Side-chain changes in a minibinder designed against adenosylcobinamide kinase

The starting design was a 66-residue, four-helix minibinder that lay across a largely helical surface of bacterial adenosylcobinamide kinase. All structures and effects on binding described here were computed and should be read as plausible estimates, since none was measured.

Target sequence: MDNKVILITGGVRSGKSAYGESLFPGDDVIYLATNQFYDLEMQERIALHRKKRNPKWRLIEATENLGEVIRGSEESCVFVDCVTALITNFMLGTGQEEFRLQDLGALEETIMEEFAGLLQVVFEEGKSLILITNEVGSGIVPEYPLGRGFRDLAGSINKRLAEAADEVILMVSGIALKIKEAGDA

Starting binder sequence: SRRMSYDERDEFLRRALSPEERADPRARVRALRPYDGPSEAGLALYRMVNLGEDTPENRAALARAR

Predicted starting complex, target first:
Amino acid sequence: MDNKVILITGGVRSGKSAYGESLFPGDDVIYLATNQFYDLEMQERIALHRKKRNPKWRLIEATENLGEVIRGSEESCVFVDCVTALITNFMLGTGQEEFRLQDLGALEETIMEEFAGLLQVVFEEGKSLILITNEVGSGIVPEYPLGRGFRDLAGSINKRLAEAADEVILMVSGIALKIKEAGDA
Amino acid sequence: SRRMSYDERDEFLRRALSPEERADPRARVRALRPYDGPSEAGLALYRMVNLGEDTPENRAALARAR
């Protein structure tokens, strides 16, 4: 067991989840789902995405306290699906559709506290961690305030998670490109 | 349905939270959730980003929030 933190990013439908699952071929995994169901249509879409996962992985659904929900578990690996779902949950929870810089900063620190708590438990218990996120850096600049708020949060959080990760993998059209390797400091 | 402006929500939080809680970003987020549920624009953003549903309908919903 490598006790690695791996961030997997890319566009939607780029193969991120399938690739991440292939890195943990065994059954000794917590699947930490950060999605929140807002209506029946969304619930059906999220369920469709989950059907291809190894059914022996232990499912934990959580939108906060991520470190504490996995603390003391027997599993050696944690698979988080996904970072951007957690970000949007926090943004939508405010009910705001435009953000002042101060509020955007407060949201970022709240979300980073969740990941810091998770990383602490992963390190303390000698686990490996895969974080699935979405790439937001190269797209057209959003014209809408809510889209800009998301882009700013996701970009900053993805960068900070990449700094903490041992490896960063970019998925492009189902092909994995390792853009940060273990030992790159 | 109308979402409260940022100033209206800030005033609500000032009344609802202690000074220590107002300084805690997690308490602020928790106090609002699920305040009114996500807006049409918020749901569209979630679907576009997390479910890959970048559709004209979702873009229009996001644009209407301005």

The binder's third helix made extensive contact, setting L45 and V49 against target F150, Y46 among target Y38, M42, T88 and L92, and N50 within hydrogen-bonding reach of target T84 and T88. Its first two helices lay along target residues between F90 and E114, and its fourth met target Y144 and L146. Each trial changed the best binder so far, called the template, and was compared with it.

In the first trial, P25A/L51F was predicted to improve binding greatly. Binder A25 kept the proline's contact with target A106. In the third helix, L51 had only grazed the target, whereas F51 rested against target M42, R45 and I46 and formed a backbone hydrogen bond to target R13. The larger ring plausibly filled space that leucine left open. However, the whole binder also shifted, bringing its Y6 to target L119 and Q120, and neither change was tested alone. This variant became the template.

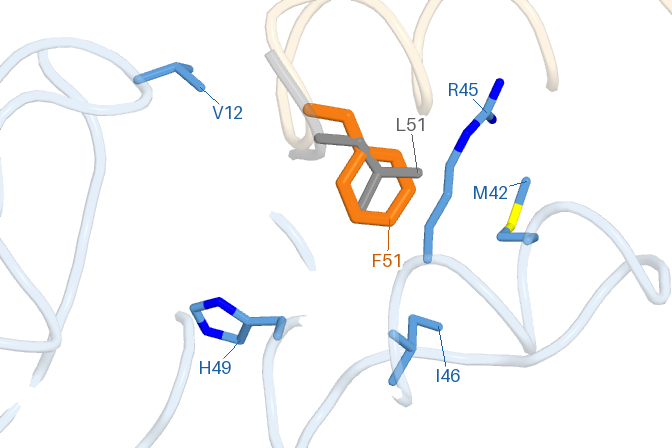
L51F near target M42, R45 and I46, with the old side chain gray, the new one orange and target residues blue. Each close-up shows one of several predicted models, with close polar atoms joined by dashes; a bond that most other predictions lack is treated as absent in the text.

The Y6K/A65G variant was expected to lose affinity. In the binder's first helix, Y6 had lain against target L119, Q120 and F123, and lysine kept only the latter two. Near the C-terminus, glycine gave up most of the contact of binder A65 with target E97. Either loss could have mattered, and the pair was discarded.

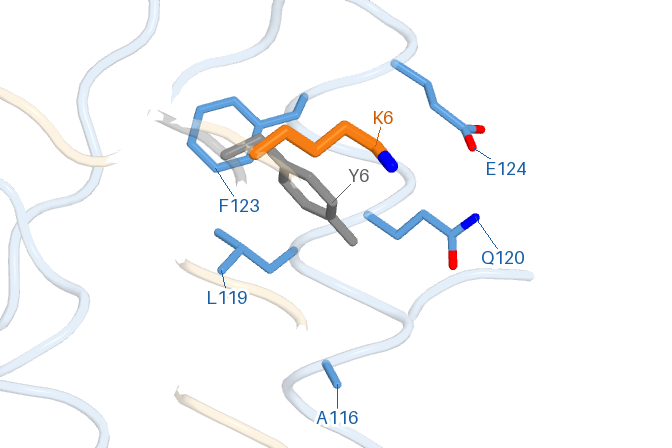
Y6K beside target L119, Q120 and F123.

L62Q made predicted binding much weaker. Binder L62, in the fourth helix, had covered target Y144 and L146. Glutamine reached only Y144, and the neighboring binder A63 lost its contact with that tyrosine. A polar amide was probably a poor replacement for leucine on this hydrophobic patch, so leucine stayed.

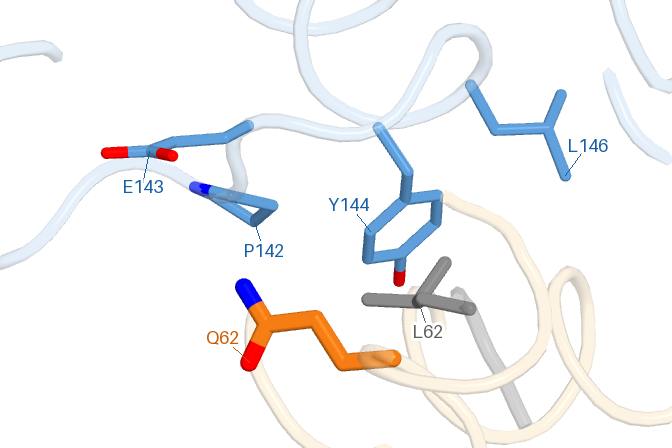
L62Q beside target Y144 and L146.

The computed verdict on D54L was reduced binding. Binder D54, in the loop after the third helix, had only brushed target G139, and leucine found no lasting partner. Binder V49 also lost touch with target I140. These small differences did not clearly explain the outcome, and the aspartate was retained.

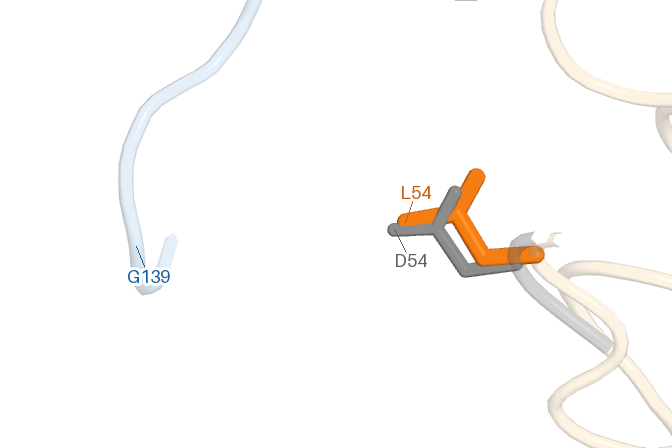
D54L near target G139.

Set against the template, R33M/E53W was inferior in modelled binding. Both changes lay in binder loops. M33 settled against target G93, which arginine had hardly reached, while W53 exchanged the glutamate's salt bridge with target R45 for contact with target E41, M42 and R45. The added surface may not have repaid the lost charge pair, although the two changes could not be separated. Neither was kept.

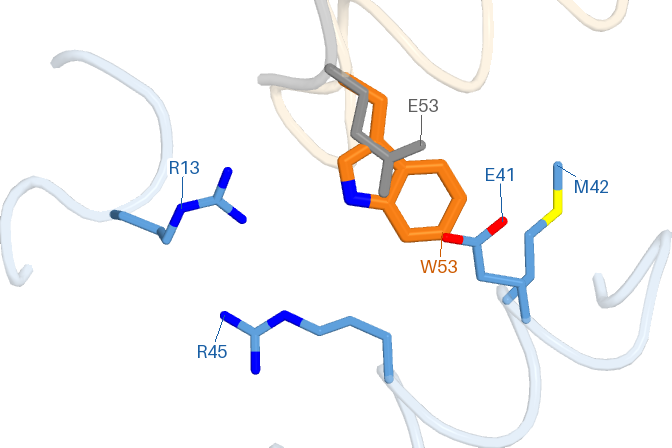
E53W beside target E41, M42 and R45.

L32H was predicted to weaken binding. Binder L32, at the end of the second helix, had contacted target T94, Q96 and D103, with a backbone hydrogen bond to Q96. Histidine remained against T94 and Q96 and hydrogen-bonded to D103, but the backbone bond disappeared, as did the salt bridge from binder R28 to D103. The new polar contact may simply have displaced a better one, and the template stood.

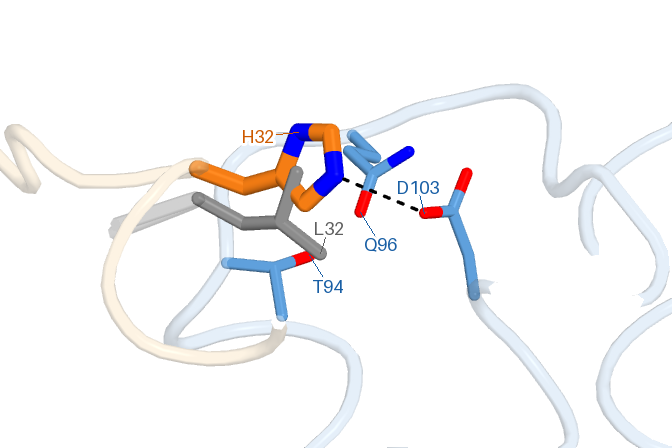
L32H beside target T94, Q96 and D103.

The L13S/G52S variant was expected to lose much of the template's affinity. In the first helix, binder L13 had nestled among target M112, A116, L119 and A164. Serine retained only the A116 contact and a backbone hydrogen bond to target R160, while binder S52, in a loop, gained contact with target V12. Emptying the hydrophobic pocket seemed the likelier cause, though it was not tested separately. The pair was dropped.

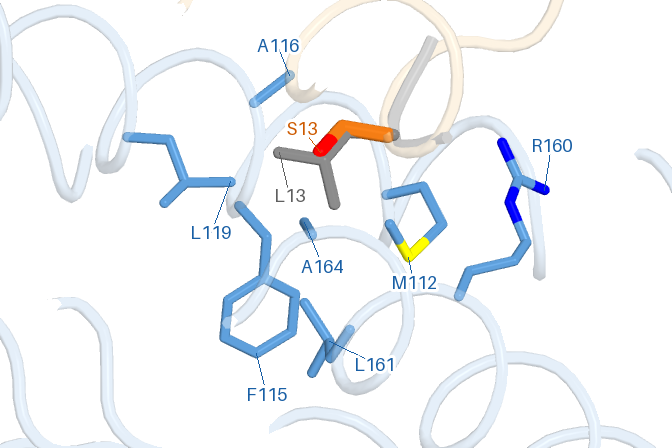
L13S among target M112, A116, L119 and A164.

R22N/V49W made modelled binding far weaker. Asparagine removed the salt bridge between R22, in the binder's second helix, and target E113. In the third helix, V49 had fitted against target T88, I140 and F150. Tryptophan met target V136 and F150 instead, and binder N50 lost its hydrogen bond to T88. The ring may have been too bulky, but the missing salt bridge could also have contributed. Both changes were set aside.

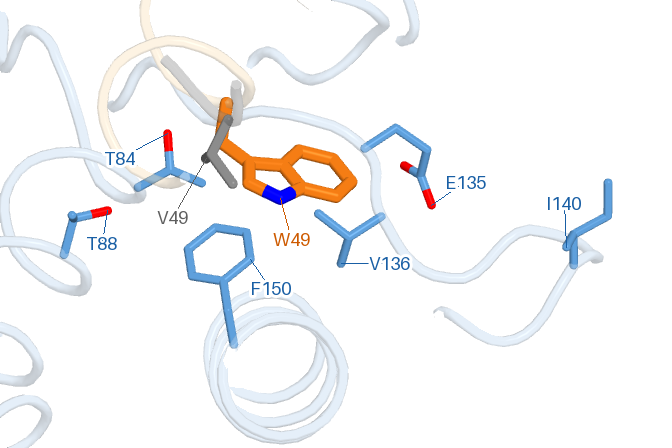
V49W near target T88, V136, I140 and F150.

For R15S, the predicted verdict was reduced binding. Binder R15, in the loop after the first helix, had formed salt bridges with target E108 and E109 while lying against the like-charged target R160. Serine hydrogen-bonded to R160 but gave up the salt bridges, apparently an unfavorable exchange in this template. It was not adopted.

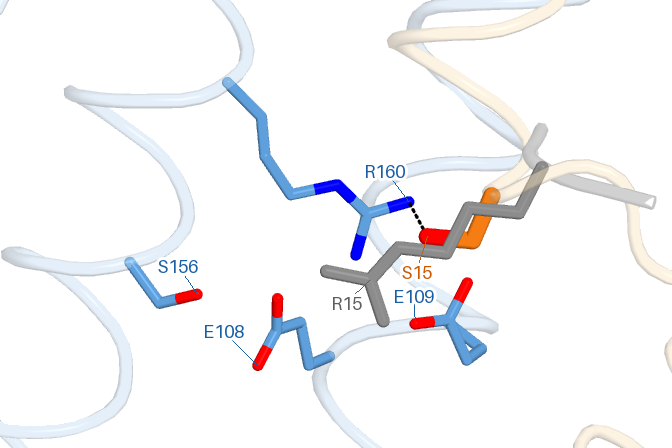
R15S near target E108, E109 and R160.

Compared with the template, R9V/D10R/Y46T was inferior in computed binding. Valine lost the salt bridge from binder R9 to target D166, its hydrogen bond to the target A164 backbone and most of its nonpolar contact. Binder R10 found no stable partner, where aspartate had had little contact. Threonine was too short to reproduce the hydrogen bonds of binder Y46 to target N35 and the Q36 backbone, or its fit among target Y38, M42, T88 and L92. The loss could not be assigned to one change, and none was kept.

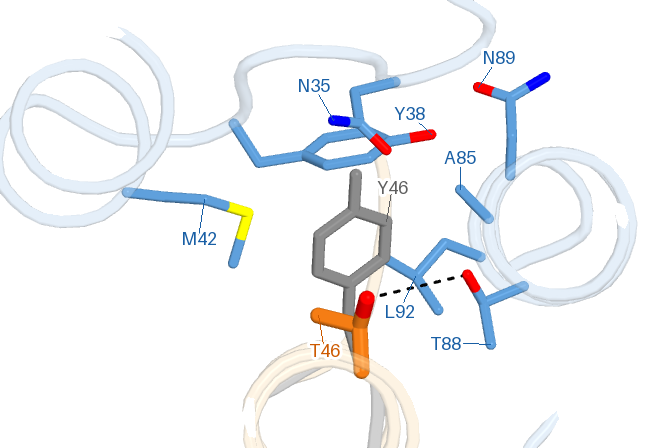
Y46T among target N35, Y38, M42, T88 and L92.

P34S was predicted to improve binding. In the loop after the binder's second helix, proline had rested on target T94 and G95. Serine kept the T94 contact and added a backbone-to-backbone hydrogen bond with target G93. Unlike proline, serine has an amide hydrogen to donate and allows the loop more freedom, either of which could explain the new bond. This variant became the template.

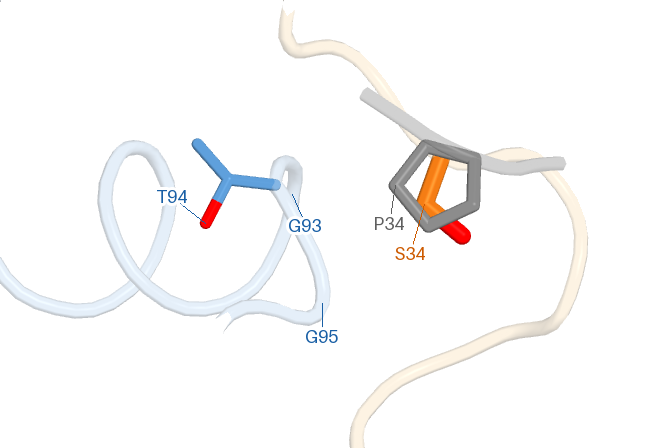
P34S beside target G93, T94 and G95.

The R33P/S34D/R47E variant was expected to lose affinity. Binder R33, which in this template paired with target E64, gave way to a proline with no persistent contact, and D34 lost hold of target G93 and T94. In the third helix, glutamate removed the salt bridge from binder R47 to target D39 and made little contact with target R45 despite its opposite charge. Any of these losses could have contributed, and the template was unchanged.

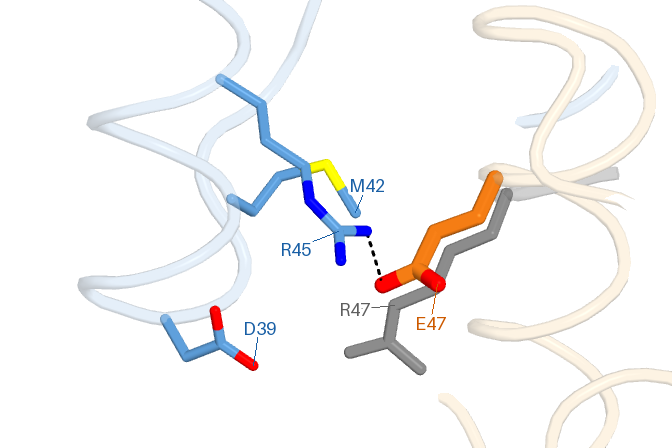
R47E near target D39, M42 and R45.

S34Y/L43F made predicted binding much weaker. Binder S34 had engaged target G93 and T94, and L43, in the third helix, had lain against target Y38. The variant could not be placed reliably on the target, so its contacts offered no explanation. Crowding by either aromatic ring was only a possibility, and the pair was discarded.

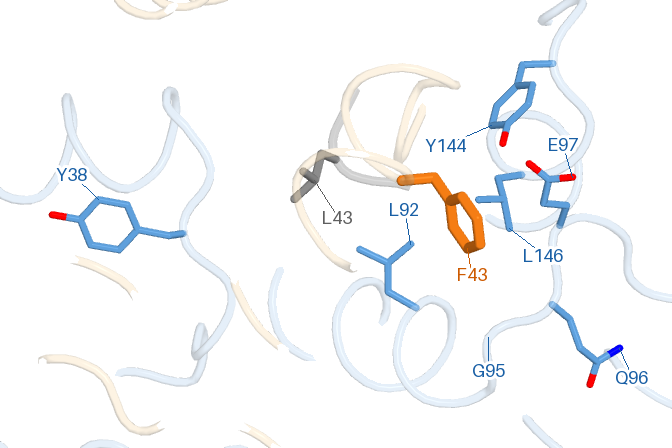
L43F with target Y38, L92 and E97.

The computed verdict on Y6K/D10I/R15G was improved binding. Binder K6 retained only the tyrosine's contact with target F123, but I10, one helical turn along, now lay against target Q120 and F123, where aspartate had contributed little. Glycine gave up the salt bridges of binder R15 along with its close approach to the like-charged target R160. Since Y6K and another removal of R15 had appeared in losing variants, the hydrophobic isoleucine was a plausible source of the gain, though it was never isolated. All three changes entered the template.

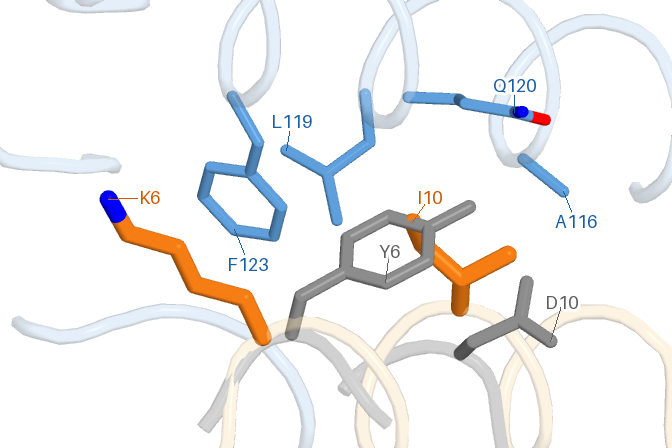
Y6K and D10I beside target L119, Q120 and F123.

Against this template, L32Q/S34Q was far inferior in modelled binding. Binder Q32 kept its contact with target T94 and hydrogen-bonded to target D103, and the salt bridge from binder R28 to D103 again disappeared, as it had with histidine. Binder Q34 preserved the backbone bond to target G93 but moved from T94 to target G95. The recurrence suggested that polar residues at binder position 32 compete with R28, although Q34 may have shared responsibility. Neither change was kept.

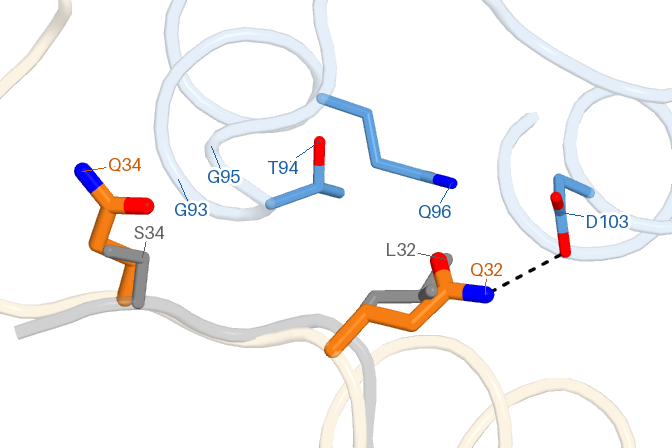
L32Q and S34Q beside target G93, T94, G95 and D103.

The best design overall was therefore the Y6K/D10I/R15G variant, which also carried P25A, P34S and L51F. It had a confidently modelled interface and was predicted to bind far better than the starting design.

Final binder sequence: SRRMSKDERIEFLRGALSPEERADARARVRALRSYDGPSEAGLALYRMVNFGEDTPENRAALARAR

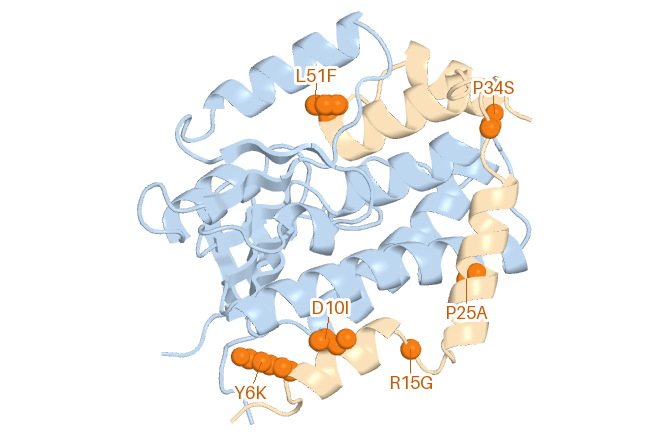
The final complex, with the target pale blue, the binder pale orange and side chains differing from the start as orange spheres.

The predictions favored hydrophobic binder side chains sized to each patch: L62 on target Y144 and L146, L13 among target M112, A116 and L119, a compact V49 by target I140 and F150, F51 by target R45 and I46, and I10 by target F123. Of these, only L62 was tested alone. Polar recognition rested on binder Y46 and N50 near target N35, T84 and T88, and on a small, non-proline residue at binder position 34 whose backbone could bond to target G93. The favored design also paired binder R9, R22, R28, R47 and E53 with target D166, E113, D103, D39 and R45, respectively. Features to avoid, judged partly from combined changes, were polar residues at binder positions 13, 32 and 62, bulky ones at 34 and 49, a shortened side chain at 46, and a leucine without a partner at 54.